# Side-chain changes in an antibody Fv directed at a Streptomyces cupredoxin domain-containing protein

The target was a cupredoxin domain-containing protein from Streptomyces.

Target sequence: MALGATVALLLATACADGDNEPATSPSPTETGSITMEDFAFSPANPEVRPGEKITVANKDSAPHTVTATEGDAFDTGNISGGDSGTFTAPSQAGRYAFVCTLHPNMTGTLVVR

Starting Fv, numbered sequentially along each chain: VH: EVQLQESGPSLVKPSQTLSLTCSVTGDSVTSDEWSWIRKFPGNKLEYMGYISRSGNTYYHPSLKSRISITRDTSKNQYYLQLNSVTTEDTATYYCASDEGEVWGAGTTVTVSS VL: DIVLTQSPATLSVTPGDSVSLSCRASQSVFMMLHWYQQKSHESPRLLIKYTSTLESGIPSRFSGSGSGTDFTLSINSVETEDFGMYFCQQSKTMSKTFGGGTKLEIK

Predicted complex (target, then binder):
């Protein structure tokens, strides 16, 4: 899955003063974040490190979850409208599909590397 | 089955504080989002605000300076306080689950000298 | 606040008629528009959530449609138990708002 937000972050290197630098996507910080708004996750494919704590902000008035679709890899439970929650990324690198269990078309992929 | 029951005074004098209780049975008061709604004479409904699963509150801006919504998890209740009432606060007050699946029966409050 | 304008204010019909109730929003609420019924001496009852999803236990003669700013509640073959007030509500914002209501009454 392509990460549009990651591509947008490459623009931060445009201020280089005459030097060549490779364009690199910023790595997620030790505290990654996901925003839920308009029944969508942003970014849809967050990239995080193993074991990272992820902050999830719900900007909708409806409750949402961030719930792994396979296994019990992570589940925030219901995060009320306007609230925030957290979960811990899996310790194993890989791709982990997730959904809001309350809204069937609301999906994303957690990329752990 | 979740049930909600309002209780409190039916008559309040102007400038006093209106205090209402909603008793929740069949579910924990921390397991859902709970709101207060009122219906004025003339059939106008007003959403007043809610308390989230984590205990954060959200108030309609027109009431923000006068309203407080709180809860007591040991009693499984949540509360409305509305300060400095006037005759314009005369209404039927409902407690409800925030997404509207369950409502109390309503309690009519008259503000009068 | 997002203003919801319901029309008509009153709708007089004979049982068996099919009707449509309008709700218009002052700005887009996407699909986050809900419909309630309130009969005399009763609490509001959720009929339709998120524009078109029928709440459990609500008869299939009720349906909802629309998006953005224009929404419709339809009742196919009104029954005598359907008379009462109908309200739309938006939840696009935390400052939720209701429409002014449509009274459905017997002709």
């Amino acid at each position: 899955m392509a990460l549009g937000a990651t591509v947008a972050l490459l623009l931060a290197t445009a201020c280089a003063d005459g030097d060549n630098e490779p364009a690199t996507s910023p790595s997620p910080t030790e505290t990654g974040s996901i925003t839920m708004e308009d029944f969508a996750f942003s970014p849809a494919n967050p990239e995080v490190r193993p074991g990272e704590k992820i902050t999830v902000a719900n900007k909708d008035s409806a409750p949402h979850t961030v719930t792994a679709t396979e296994g019990d890899a992570f589940d925030t439970g219901n995060i009320s409208g306007g609230d925030s929650g957290t979960f811990t990324a899996p310790s194993q690198a890989g791709r982990y599909a997730f959904v809001c269990t309350l809204h069937p078309n609301m999906t994303g992929t957690l990329v752990v590397r | 089955e979740v049930q909600l029951q309002e209780s409190g005074p039916s008559l309040v004098k102007p400038s006093q504080t209106l205090s209402l209780t909603c008793s929740v049975t069949g579910d924990s008061v921390t397991s859902d989002e709970w709101s207060w709604i009122r219906k004025f004479p003339g059939n106008k409904l007003e959403y007043m605000g809610y308390i989230s699963r984590s205990g954060n509150t959200y108030y309609h801006p027109s009431l923000k300076s006068r309203i407080s919504i709180t809860r007591d998890t040991s009693k499984n209740q949540y509360y409305l306080q509305l300060n400095s009432v006037t005759t314009e606060d005369t209404a039927t007050y409902y407690c409800a689950s925030d997404e509207g699946e369950v409502w109390g029966a309503g309690t009519t409050v008259t503000v009068s000298s | 606040d997002i203003v919801l304008t319901q029309s008509p204010a009153t709708l007089s019909v004979t049982p068996g008629d099919s009707v449509s109730l309008s709700c218009r929003a002052s700005q887009s609420v996407f699909m986050m528009l809900h419909w309630y019924q309130q009969k005399s001496h009763e609490s509001p009852r959720l009929l339709i959530k998120y524009t078109s999803t029928l709440e459990s236990g609500i008869p299939s003669r009720f349906s909802g449609s629309g998006s953005g700013t224009d929404f419709t509640l339809s009742i196919n073959s009104v029954e005598t138990e359907d008379f009462g007030m109908y309200f739309c509500q938006q939840s696009k914002t935390m400052s939720k708002t209701f429409g002014g209501g449509t009274k459905l009454e017997i002709k």

All structures and binding outcomes described here came from computation, and none was measured.

## Heavy-chain R53S + light-chain Y50N

The first candidate combined heavy-chain R53S with light-chain Y50N and was computed to be strongly unfavorable relative to the starting design. Arg53, in CDR-H2, had rested against target Asn78 and hydrogen-bonded through its backbone to target Ser80, while Tyr50, in CDR-L2, had covered target Phe39. With both side chains shortened, no reliable binding arrangement emerged. Lost packing was a plausible cause, although neither change could be blamed individually.

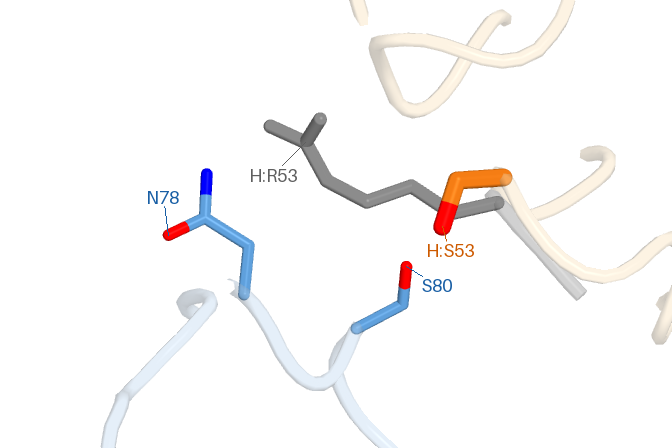
Heavy-chain R53S superimposed on the earlier design's pose, with the old side chain in gray, the new one in orange, and target Asn78 and Ser80 in blue. In every panel, a dashed line is a polar contact in that particular model; only those that persist from model to model count as bonds in the text.

## Heavy-chain E33Q

For heavy-chain E33Q, in CDR-H1, the predicted effect was strongly negative. Glu33 had lain against target Pro63 and Ser80 and formed a hydrogen bond with the latter, whereas the glutamine variant could not be placed on the target with confidence. Because glutamine preserves the size of glutamate, the result suggested that the position depended on the charge or hydrogen-bond acceptors of the carboxylate.

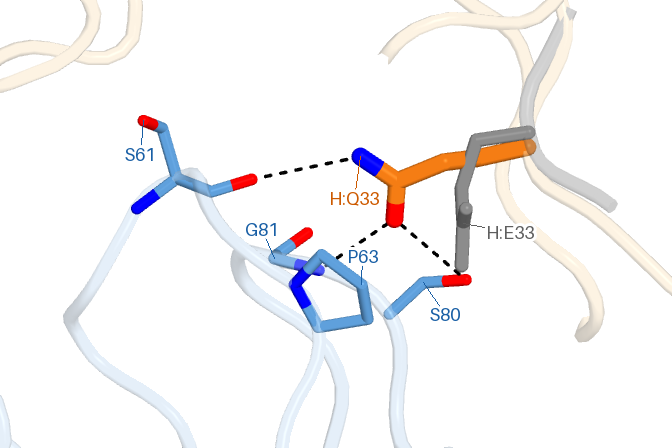
Heavy-chain E33Q with target Ser61, Pro63, Ser80 and Gly81.

## Light-chain M94R

Light-chain M94R, in CDR-L3, was expected to hurt binding. Methionine had contacted target Ser61 and Gly81, but arginine retained only Ser61. Heavy-chain Tyr58 also lost its packing against target Gly82 and its hydrogen bonds to that residue's backbone and to target Asp83. A charged guanidinium group may have fitted these small residues less well than a nonpolar side chain.

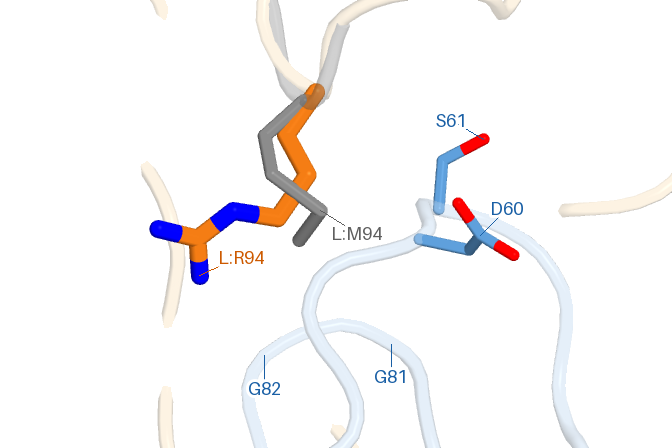
Light-chain M94R beside target Asp60, Ser61, Gly81 and Gly82.

## Heavy-chain Y50R + R53S

Pairing the heavy-chain changes Y50R + R53S in CDR-H2 was computed to be highly unfavorable. Tyr50 had hydrogen-bonded to the backbone of target Gly81, and Arg53 had engaged target Asn78 and Ser80. The modelled complex was too uncertain to show what replaced these contacts. The recurrence of R53S cast suspicion on it without isolating it, and the starting design remained the current lead.

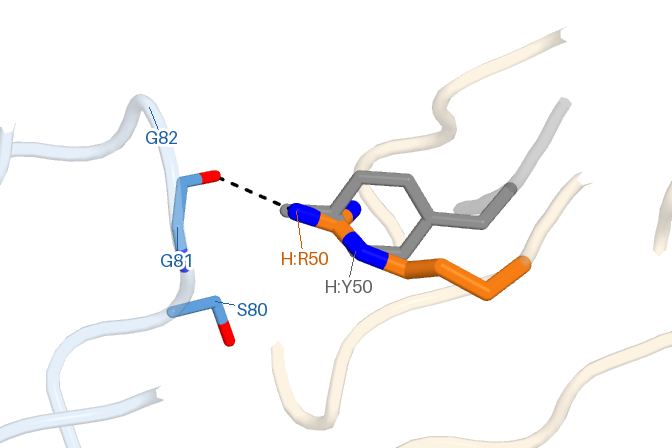
Heavy-chain Y50R near target Ser80, Gly81 and Gly82.

## Heavy-chain Y50M + light-chain F30L

Heavy-chain Y50M together with light-chain F30L had a positive predicted effect, and both changes were carried forward in the current lead. In CDR-L1, Leu30 settled against target Asp38, which phenylalanine had only grazed. Heavy-chain Met50 gave up the hydrogen bond to target Gly81 and scarcely reached that residue, while heavy-chain Tyr58 lost its contacts with target Gly82 and Asp83.

The hydrogen bonds of these tyrosines therefore appeared dispensable in this setting. Closer packing by the leucine might have outweighed their loss, but neither change was examined alone.

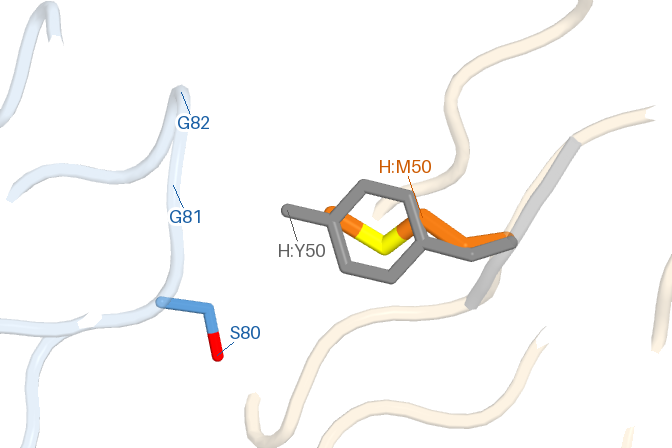
Heavy-chain Y50M with target Ser80, Gly81 and Gly82.

## Light-chain M94L

The predicted effect of light-chain M94L was essentially neutral, so the current lead kept methionine. Leucine lay against target Ser61 and Gly81, just as methionine had. Taken with the arginine result, this suggested that the site accepted medium-sized nonpolar side chains with little preference between a straight and a branched one.

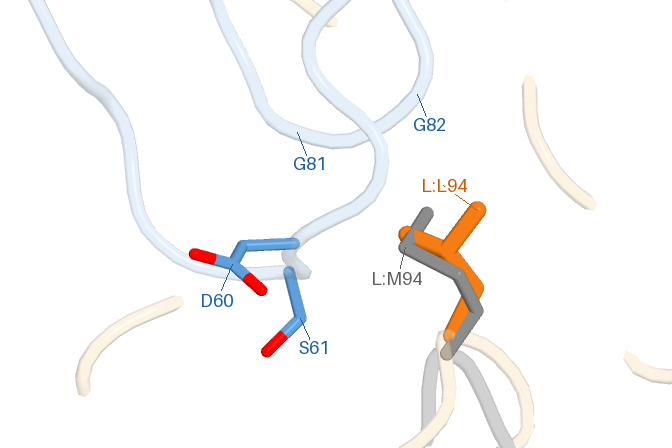
Light-chain M94L alongside target Asp60, Ser61, Gly81 and Gly82.

## Heavy-chain S52I

Heavy-chain S52I, in CDR-H2, was expected to hurt considerably. The serine hydrogen bond to target Asp83 gave way to isoleucine packing against target Ser80 and Asp83, and heavy-chain Asn56 lost its own hydrogen bond to Asp83. Heavy-chain Tyr58 regained its packing and hydrogen bond at target Gly82, which was not enough to compensate. The likely cost lay in placing a hydrocarbon beside a carboxylate while removing its polar partners.

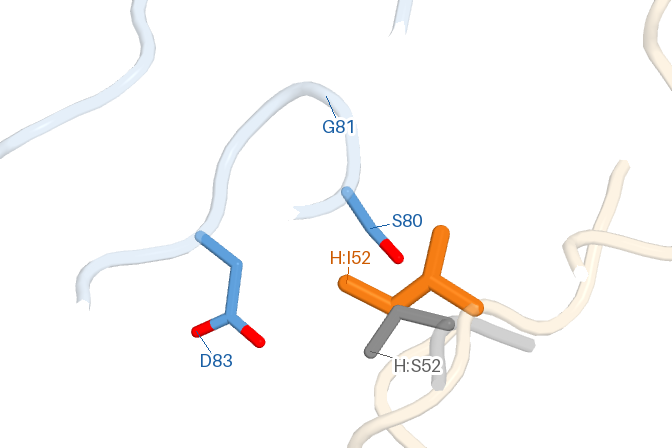
Heavy-chain S52I next to target Ser80, Gly81 and Asp83.

## Light-chain Y50G + K96R

The candidate carrying light-chain Y50G + K96R was computed to be very unfavorable. Glycine made no persistent contact where tyrosine had met target Phe39, and heavy-chain Glu33 no longer rested on target Pro63. In CDR-L3, Arg96 packed against target Ser61 and hydrogen-bonded to its backbone, whereas lysine had only brushed it. The backbones of light-chain Thr93 and Met94 also gained hydrogen bonds to Ser61. The lost nonpolar packing may have outweighed these polar gains, although the two changes could not be separated.

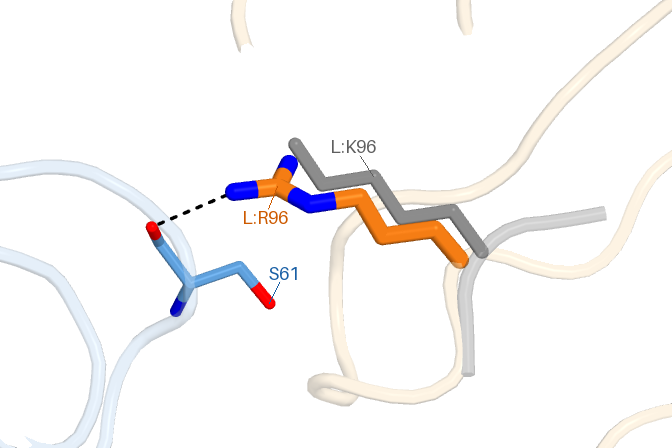
Light-chain K96R with target Ser61.

## Light-chain M32Y

With light-chain M32Y, in CDR-L1, the predicted effect was negative. Tyrosine preserved the contact that methionine had made with target Phe39 and added hydrogen bonds to target Asp60 and the backbone of target Asp38. These contacts did not account for the decline, and the current lead retained Met32.

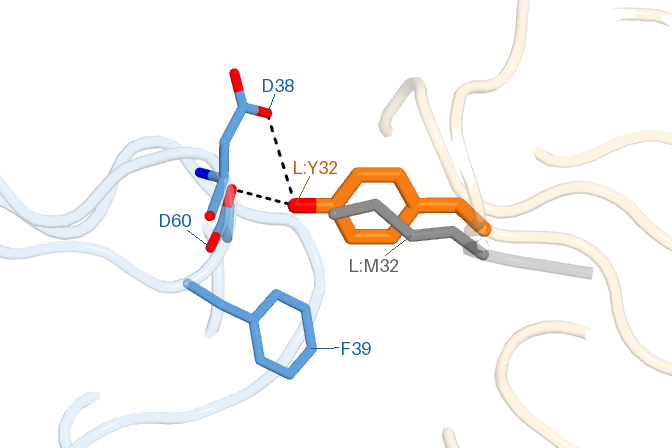
Light-chain M32Y among target Asp38, Phe39 and Asp60.

## Heavy-chain R53K

Heavy-chain R53K was computed to be strongly unfavorable. In place of the arginine contacts with target Asn78 and Ser80, lysine yielded no dependable model of the complex. Since this change was made alone and preserved the positive charge, charge seemed insufficient at this position. The broad, flat guanidinium group, or its longer reach, probably mattered for packing against Asn78.

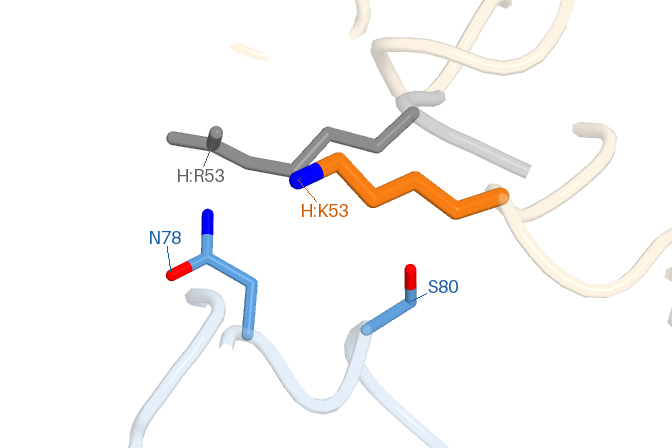
Heavy-chain R53K beside target Asn78 and Ser80.

## Light-chain Y50L

Light-chain Y50L was expected to help, and it joined the two earlier changes in the current lead. Leucine, like tyrosine, packed against target Phe39, so this contact did not require an aromatic partner. The unchanged contact left the gain unexplained, although a compact, branched hydrocarbon may have fitted the phenyl ring more comfortably.

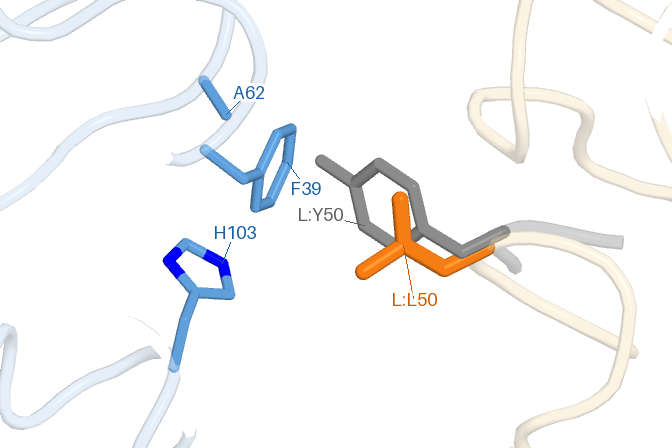
Light-chain Y50L with target Phe39, Ala62 and His103.

## Heavy-chain R53T + light-chain L50F

Combining heavy-chain R53T with light-chain L50F produced a large negative predicted effect. Arg53 had contacted target Asn78 and Ser80, and Leu50 had met target Phe39, but the new candidate had no well-defined position on the target. The result was consistent with a need for arginine, though the phenylalanine could also have contributed.

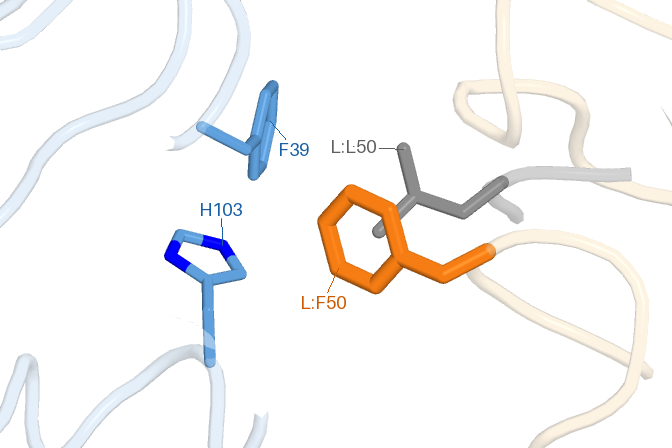
Light-chain L50F, from the paired changes, near target Phe39 and His103.

## Heavy-chain S52K

The heavy-chain change S52K was expected to hurt severely. Serine had hydrogen-bonded to target Asp83, and although lysine can in principle pair with aspartate, no trustworthy complex was obtained. As both isoleucine and lysine had fared poorly, the position appeared to need a side chain that was small as well as polar.

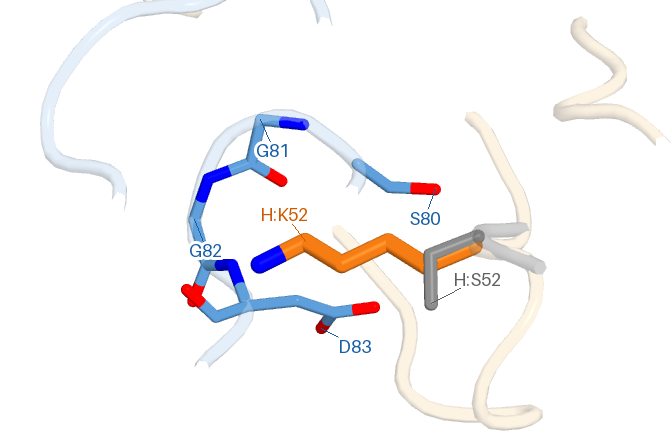
Heavy-chain S52K overlaid on the earlier design's pose, with target Ser80, Gly81, Gly82 and Asp83.

## Light-chain L50F

Made alone, light-chain L50F was computed to be highly unfavorable. Phenylalanine still lay against target Phe39, so no lost contact at this position explained the size of the effect. Leucine had now outperformed both aromatic residues, which suggested that shape mattered more than ring-to-ring contact. This candidate also retained a defined binding arrangement, implicating heavy-chain R53T in its disappearance when the two were paired.

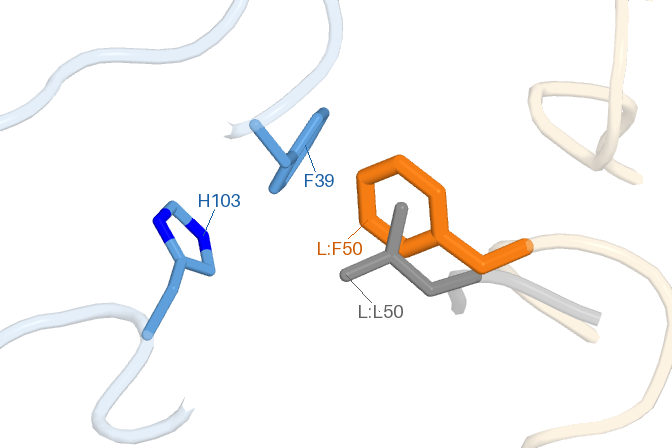
Light-chain L50F as a single change, with target Phe39 and His103.

## Heavy-chain E99L + light-chain S91E

For heavy-chain E99L with light-chain S91E, the predicted effect was strongly negative. Glu99, in CDR-H3, had leaned on target Pro63, and the backbone of Ser91, in CDR-L3, had hydrogen-bonded to target Ser61. The new contacts could not be assigned reliably. A larger, acidic residue at light-chain position 91 might have disturbed the close approach to Ser61, but replacing Glu99 could equally have been responsible.

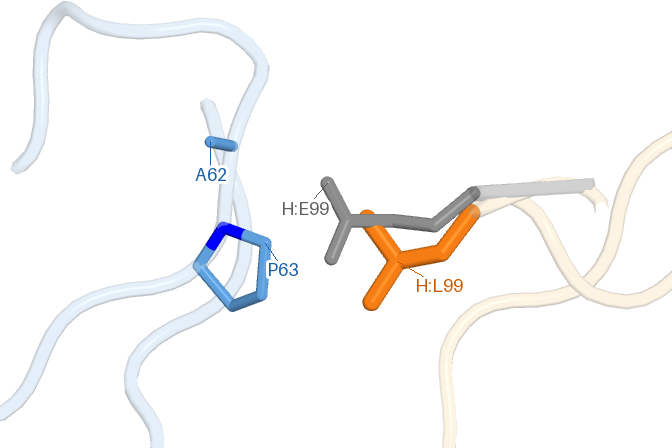
Heavy-chain E99L placed on the earlier design's pose, with target Ala62 and Pro63.

## Heavy-chain S54H

Heavy-chain S54H, in CDR-H2, was computed to be very unfavorable. Ser54 had hydrogen-bonded to target Asp83, whereas the histidine variant found no convincing placement. Histidine can donate a hydrogen bond, but its ring was probably too bulky to reproduce the geometry of the serine hydroxyl.

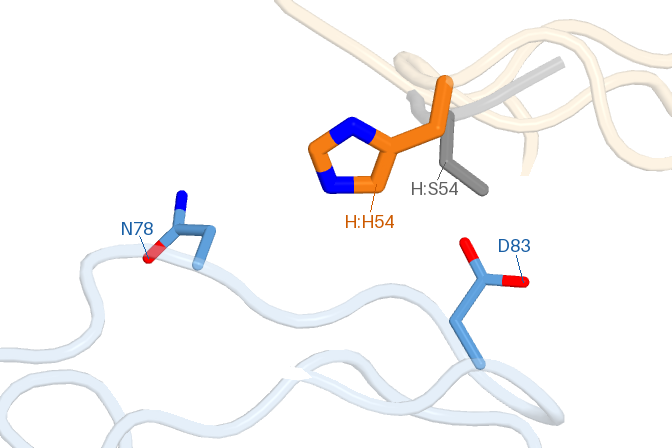
Heavy-chain S54H superimposed on the earlier design's pose, with target Asn78 and Asp83.

## The resulting design and the preferences of the target

The best design overall carried heavy-chain Y50M and light-chain F30L + Y50L. It was computed to be favorable relative to the starting Fv, and its interface was predicted with confidence.

Final sequence: VH: EVQLQESGPSLVKPSQTLSLTCSVTGDSVTSDEWSWIRKFPGNKLEYMGMISRSGNTYYHPSLKSRISITRDTSKNQYYLQLNSVTTEDTATYYCASDEGEVWGAGTTVTVSS VL: DIVLTQSPATLSVTPGDSVSLSCRASQSVLMMLHWYQQKSHESPRLLIKLTSTLESGIPSRFSGSGSGTDFTLSINSVETEDFGMYFCQQSKTMSKTFGGGTKLEIK

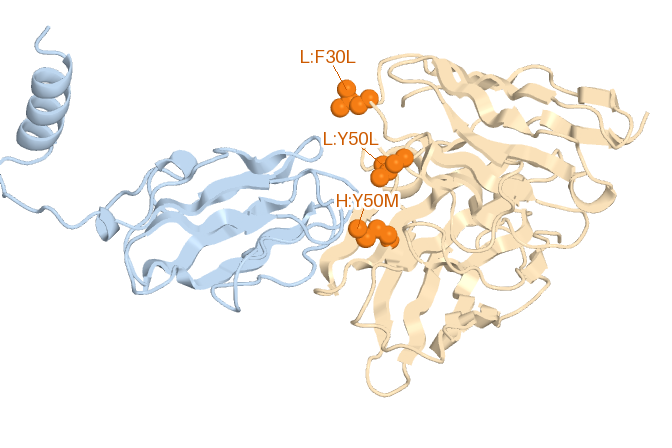
The whole final complex, with the target in pale blue, the binder in pale orange, and the side chains changed by heavy-chain Y50M and light-chain F30L + Y50L as orange spheres.

On the heavy chain, the predictions favored preserving a closely fitted polar surface. Ser52, Ser54 and Asn56 supplied small hydrogen-bonding side chains to target Asp83, Arg53 engaged target Asn78 and Ser80, and Glu33 met target Pro63 and Ser80. Glu99 also rested on target Pro63, although its contribution was never isolated.

On the light chain, they favored medium-sized, nonaromatic hydrophobic residues: Leu50 and Met32 against target Phe39, and methionine or leucine at position 94 against target Ser61 and Gly81. Light-chain Leu30, beside target Asp38, was supported only jointly with heavy-chain Met50. The design also kept the backbone hydrogen bond from light-chain Ser91 to target Ser61 and an untested salt bridge from light-chain Lys92 to target Asp38.

The predictions argued against enlarging the heavy-chain serines around target Asp83, making even conservative replacements of heavy-chain Glu33 or Arg53, placing aromatic rings at light-chain positions 32 or 50, and introducing arginine at light-chain position 94. Added hydrogen bonds alone were a poor guide to predicted binding, which seemed to depend more on the size, shape and polarity of each side chain.